Student: The target is a DUF2795 domain-containing protein from Knoellia sp. Soil729, and the binder is a 76-residue minibinder.

Target sequence: MSQDLRPQLDEYLSDRCLPATRDELQALLVQRHAPSRVLWELARLPENRRYSDLDQLYAALEAATAPTLPREPY

Starting binder: SSALEALLALLSDNPYFREYYRIFERVNPEKFRRFKEEIERRGRGGSEESTIAAVKVLNEMLREMREVYEEILAQQ

In silico complex, binder last:
């Protein structure tokens, strides 16, 4: 499931977008009309880290804790 | 603006965000409204700088939504 994210990110990001922080990358994705799922996945990244290439970004995304989902309500 | 459009898409179509949104709106509707207003205000103009500012507020909102959800889980 998380592996499907890389092809989507490759559609909107390239090494030319880097170095950048999470917020800078998300702003670029907003301006490029990326799907909301992509923005959501980047929100898991730490606020203040600067990523120097796509491999660093992808490694950080794989390491980030998946968001906790609510259990289905009763 | 593009930032506002991205927020609206998250609120409407993202199943992870929708669940956090439903819970957060129920628990703290005033803060939820203030976050949406701030994202709209910061994102006006559509420039790169204003979009970054709106995204910072969006990420703060997402963090607080996660915190509320995790508190509810801890009570179960």
């Amino acid at each position: 499931m998380s592996q499907d994210l890389r092809p989507q990110l490759d559609e909107y990001l390239s090494d030319r977008c880097l170095p950048a922080t999470r917020d800078e990358l998300q702003a670029l994705l907003v301006q490029r009309h990326a799907p909301s799922r992509v923005l959501w996945e980047l929100a898991r990244l730490p606020e203040n880290r600067r990523y120097s290439d796509l491999d660093q970004l992808y490694a950080a995304l794989e390491a980030a804790t998946a968001p906790t989902l609510p259990r289905e309500p009763y | 603006s593009s930032a506002l459009e991205a927020l609206l898409a998250l609120l409407s179509d993202n199943p992870y965000f929708r669940e956090y949104y439903r819970i957060f709106e129920r628990v703290n509707p005033e803060k939820f409204r203030r976050f949406k207003e701030e994202i709209e205000r910061r994102g006006r103009g559509g420039s790169e700088e204003s979009t970054i500012a709106a995204v910072k507020v969006l990420n703060e909102m997402l963090r607080e939504m996660r915190e509320v959800y995790e508190e509810i889980l801890a009570q179960q």

How does the starting design sit?

Tutor: All structures and outcomes here are predictions rather than measurements, so real binding may differ. The binder's helix 4 lays T51, I52 and V55 around target A27. Binder K56 forms a salt bridge with target D23, and binder N59 hydrogen-bonds to target D23 and Q26. Helix 1 meets target V30 and S36. Binder N14, Y16, F17, Y20 and L62 gather around target W40, while binder Y20 and Y69 reach the target's tail near P70.

Student: What happens with the binder swaps A9K, Y20K, L62A and Y69A?

Tutor: The mutant ranks lower, so the starting design stays. Both tyrosines lose their packing and hydrogen bonds to the target's tail, and the binder shifts, although its A62 still meets target W40. Losing the rings is a plausible cause.

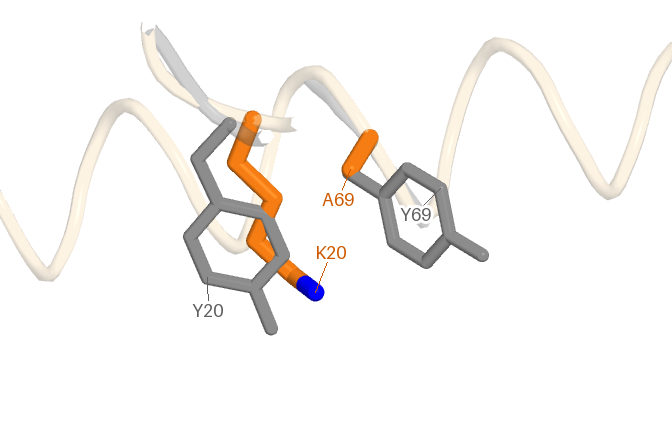
Y69A and Y20K, with the old binder overlaid on the new pose, old side chains gray and new ones orange; target residues, blue in other close-ups, are too distant to draw. Here and below, any dashes link polar atoms that lie close in one sampled model; the description keeps to bonds found in a majority of the models.

Student: What about S12Y, F17P and T51V?

Tutor: Predicted affinity is higher, making this the best design so far, with all three swaps carried forward. Binder P17 keeps contact with target W40, and binder Y12 has no steady partner. Binder V51 leaves target V30 but stays against A27, whose methyl group may suit a nonpolar neighbour. The backbone of binder N14 gains a hydrogen bond to target S36. No single swap can be credited.

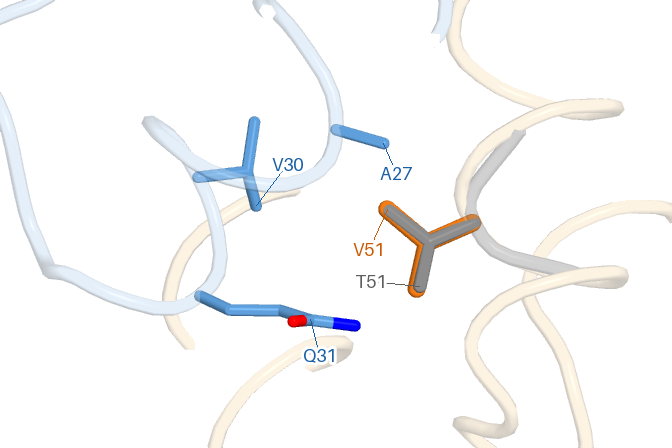
T51V with target A27, V30 and Q31.

Student: And adding L7M, E48D, L58F and Y69F?

Tutor: That is far inferior by the score. The pose moves, binder position 7 lets go of target V30, and position 69 leaves target P70. A new hydrogen bond from binder D48 to target Q31 apparently cannot compensate.

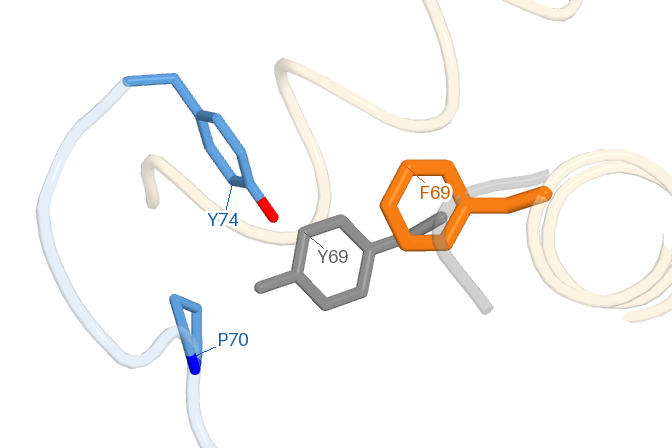
Y69F with target P70 and Y74.

Student: How do A6S, L7N and I52W fare?

Tutor: They rank far lower, and the binder cannot be placed reliably. Asparagine may suit target V30 less than leucine does, and tryptophan may crowd the spot by target E24 and A27, but both ideas rest on the old contacts alone.

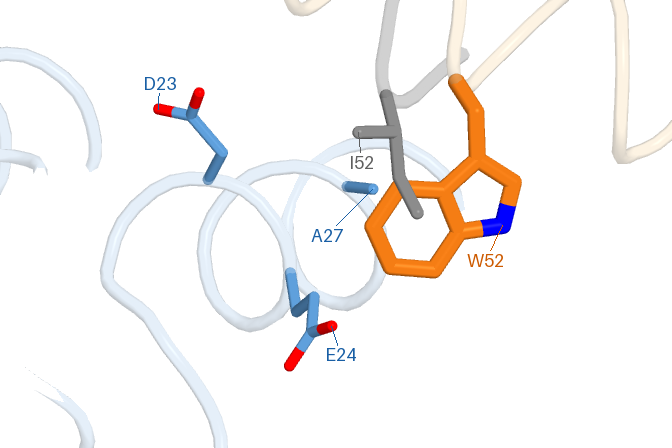
I52W with target D23, E24 and A27.

Student: What do P15D, G46D and Y69I do?

Tutor: Predicted affinity is much lower. Binder I69 still rests on target P70, but binder N14 loses its hydrogen bond to target S36, and binder Y16 leaves target R37. The cost may lie around the start of helix 2, where P15 sits.

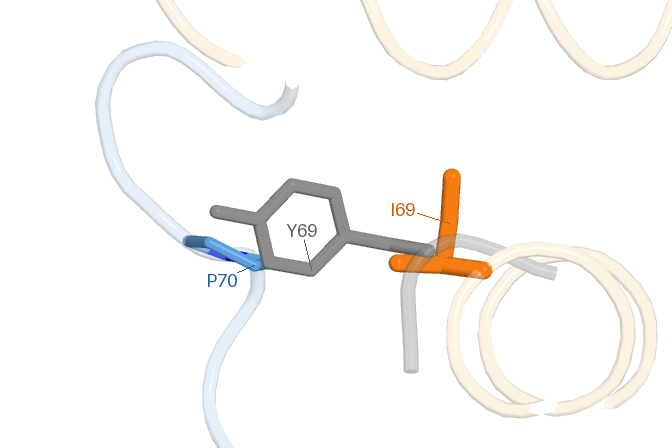
Y69I with target P70.

Student: Suppose the swaps are A6R, Y16E and I52T.

Tutor: The mutant ranks about level and is not kept. In a shifted pose, binder R6 hydrogen-bonds to target H33 and the backbone of V30. Binder E16 keeps only target W40 among the tyrosine's partners, and T52 merely grazes the target. Gains and losses may cancel.

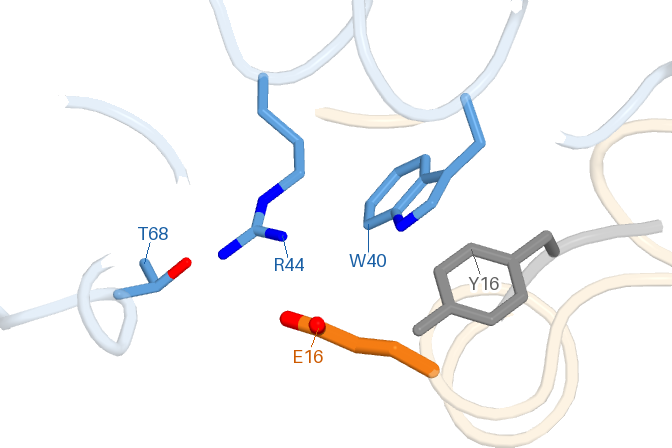
Y16E with target W40, R44 and T68, the old binder overlaid on the new pose.

Student: What about P15N, E19Q and K56F?

Tutor: This one ranks far lower. Binder Q19 still meets target P70, but phenylalanine cannot form lysine's salt bridge with target D23, a likely cost. Binder Y16 also comes away from target S36 and W40.

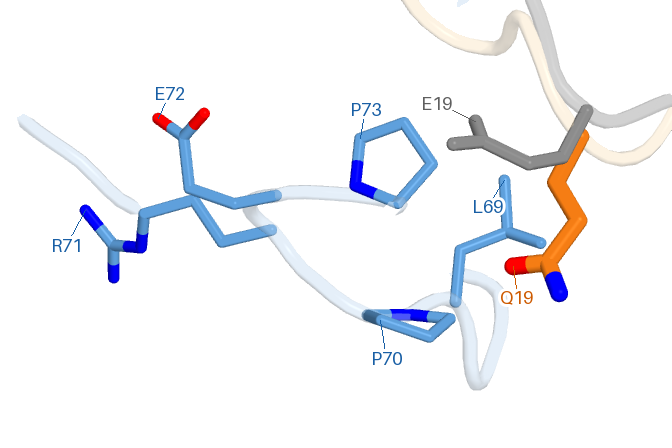
E19Q with target L69, P70, R71, E72 and P73.

Student: And L7Y, P15Q and P17L?

Tutor: The mutant is inferior by the score. The larger binder Y7 reaches target S36 and L39 as well as V30, and binder L17 adds target S36. Yet the hydrogen bond from binder N14 disappears, and binder I52 leaves target A27. The added packing may displace more useful contacts.

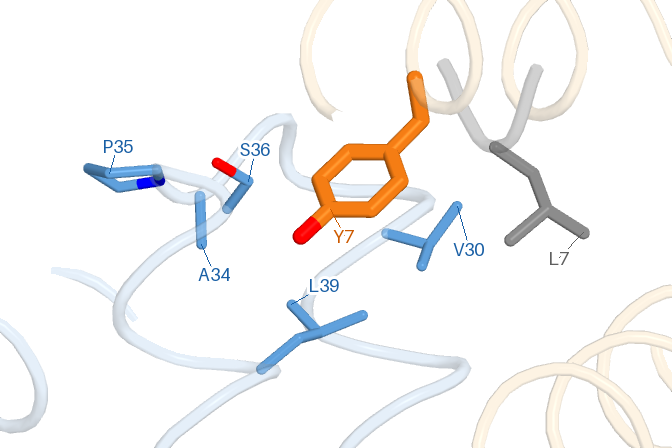
L7Y with target V30, A34, P35, S36 and L39.

Student: What comes of L7R, N59D, L62F and I72L?

Tutor: Predicted affinity is far lower, with no trustworthy pose. Binder N59 normally hydrogen-bonds to target D23 and Q26, and aspartate would put a negative charge beside the acidic D23. Charging the binder residue that faces nonpolar target V30 could also hurt.

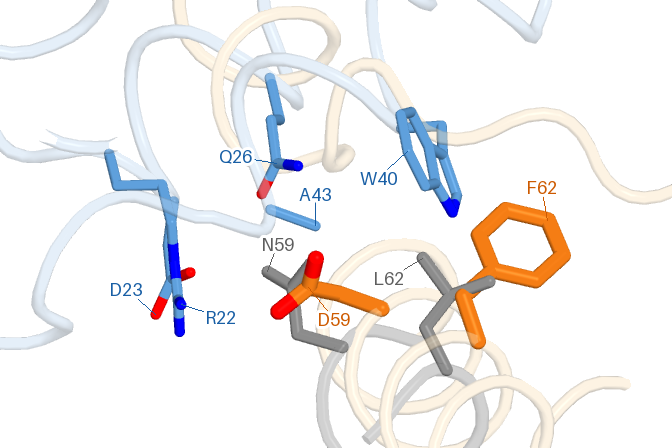
N59D and L62F overlaid on the earlier pose, with target R22, D23, Q26, W40 and A43.

Student: How about L10D, P15G, E48D and I72M?

Tutor: It ranks lower. On helix 1, binder position 10 trades packing against target P35, S36 and L39 for hydrogen bonds to S36, while binder N14 loses its own bond there. A charged group may be a poor substitute on this partly nonpolar patch.

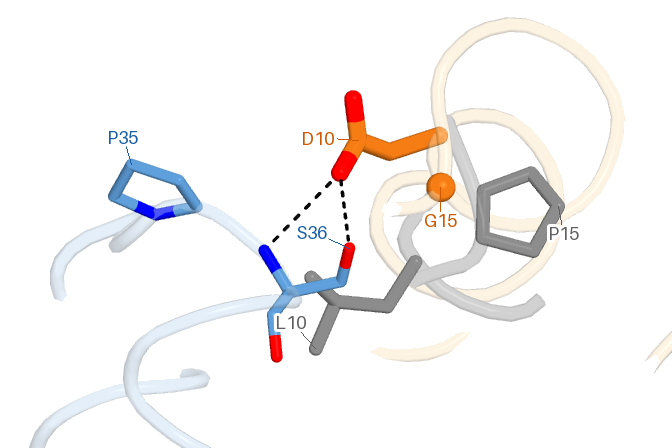
L10D and P15G with target P35 and S36, the old binder overlaid on the new pose.

Student: What do S2N, E19T, I52L and N59I give?

Tutor: A mutant far inferior by the score, whose placement is uncertain. Isoleucine's side chain cannot make the hydrogen bonds of binder N59 to target D23 and Q26. Losing the amide may therefore matter even without added charge, though the accompanying swaps cloud this.

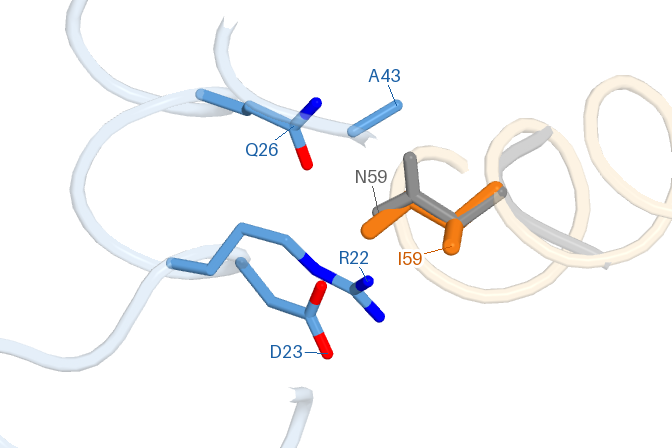
N59I overlaid on the earlier pose, with target R22, D23, Q26 and A43.

Student: And E19K, N59D and L62M?

Tutor: It ranks far lower, again without a dependable pose. The binder's contacts with target P70 and W40 could be disturbed, but the common thread with the other position 59 mutants is the missing asparagine.

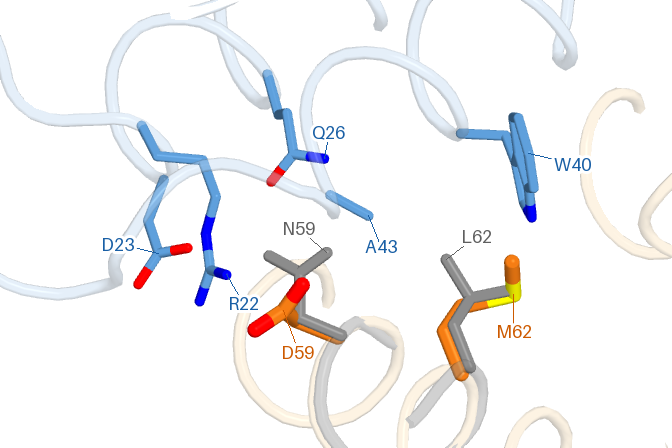
N59D and L62M overlaid on the earlier pose, with target R22, D23, Q26, W40 and A43.

Student: What happens with Y20E, I52T and Y69F?

Tutor: Predicted affinity is much lower. The binder shifts, its positions 20 and 69 both lose target P70, and the smaller T52 only brushes target A27. Thinning the packing in both regions at once probably contributes.

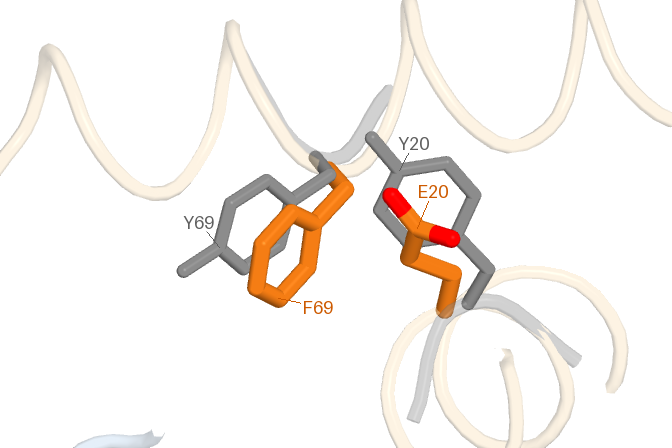
Y20E and Y69F, the old binder overlaid on the new pose, with no target residue near enough to draw.

Student: What about L10V, Y16E, R42A and E48R?

Tutor: This mutant is superior by the score and becomes the best design so far, with all four swaps kept. The pose shifts, setting binder V10 against target L39 and W40. Binder N14 now packs against W40 too and hydrogen-bonds to target S36 through its side chain. Binder E16 retains target W40, binder R48 skims target E24 and Q31, and binder A42 has no steady contact. A better fit around the tryptophan may explain the gain, but no swap is isolated, and Y16E also appears in the mutant that ranks level.

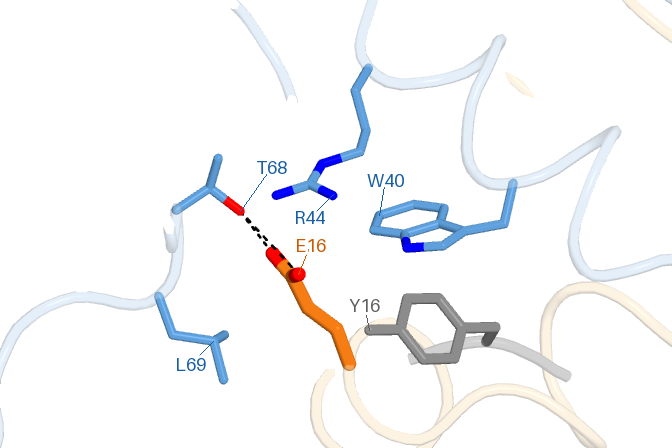
Y16E with target W40, R44, T68 and L69, the old binder overlaid on the new pose.

Student: From there, what do A3G, V10I and P17A do?

Tutor: They rank far lower. Binder I10 meets target S36 and L39 but loses W40. Binder E16 gains a hydrogen bond to target W40, yet approaches the like-charged target E41. That repulsion could contribute, as could glycine loosening helix 1, but the contacts do not clearly explain so large a drop.

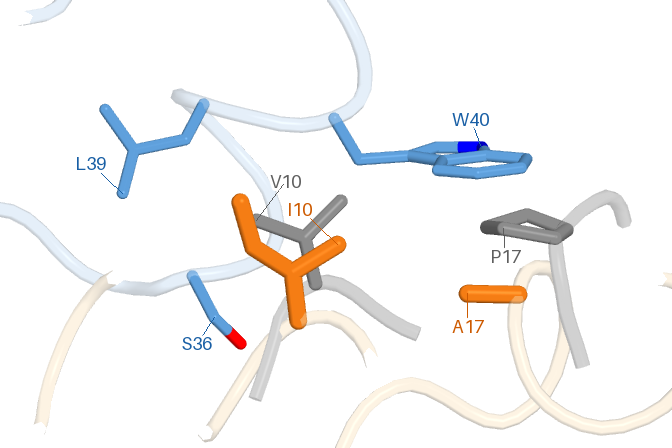
V10I and P17A with target S36, L39 and W40.

Student: And N14V, Y20K and V55F?

Tutor: Predicted affinity is far lower, and no reliable pose emerges. Valine cannot reproduce the side-chain hydrogen bond from binder N14 to target S36, and phenylalanine may be too bulky where binder V55 fits against target D23, Q26 and A27.

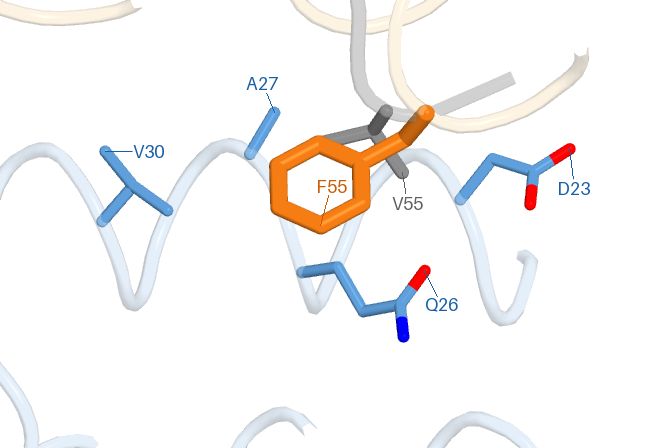
V55F with target D23, Q26, A27 and V30.

Student: Which design is best overall?

Tutor: The one carrying S12Y, F17P and T51V together with L10V, Y16E, R42A and E48R. It ranks far higher than the start, and its interface is predicted with confidence.

Final binder: SSALEALLAVLYDNPEPREYYRIFERVNPEKFRRFKEEIERAGRGGSRESVIAAVKVLNEMLREMREVYEEILAQQ

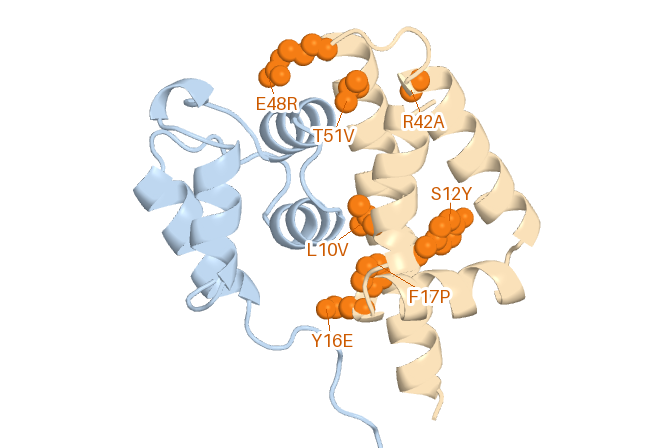
The whole final complex, target pale blue and binder pale orange, with side chains that differ from the start as orange spheres.

Student: What does this target want from a binder?

Tutor: On binder helix 4, the predictions favor compact nonpolar side chains, V51, I52 and V55, around target A27. Beside them they favor matched polar partners: binder N59 for target D23 and Q26, and the positive binder K56 and R63 for target D23 and E47 respectively. Around target W40 they favor close packing by binder V10, N14, E16, P17 and L62, with N14 also hydrogen-bonding to target S36. Nonpolar binder L7 covers target V30.

Because the swaps come in groups, the cautions are inferences. The predictions argue against replacing binder N59 or L7, removing the charge at 56, putting bulky rings at 52 or 55, or placing an acid at 10. Every mutant replacing binder Y69 also ranks lower, although that residue is not among the final design's main contacts.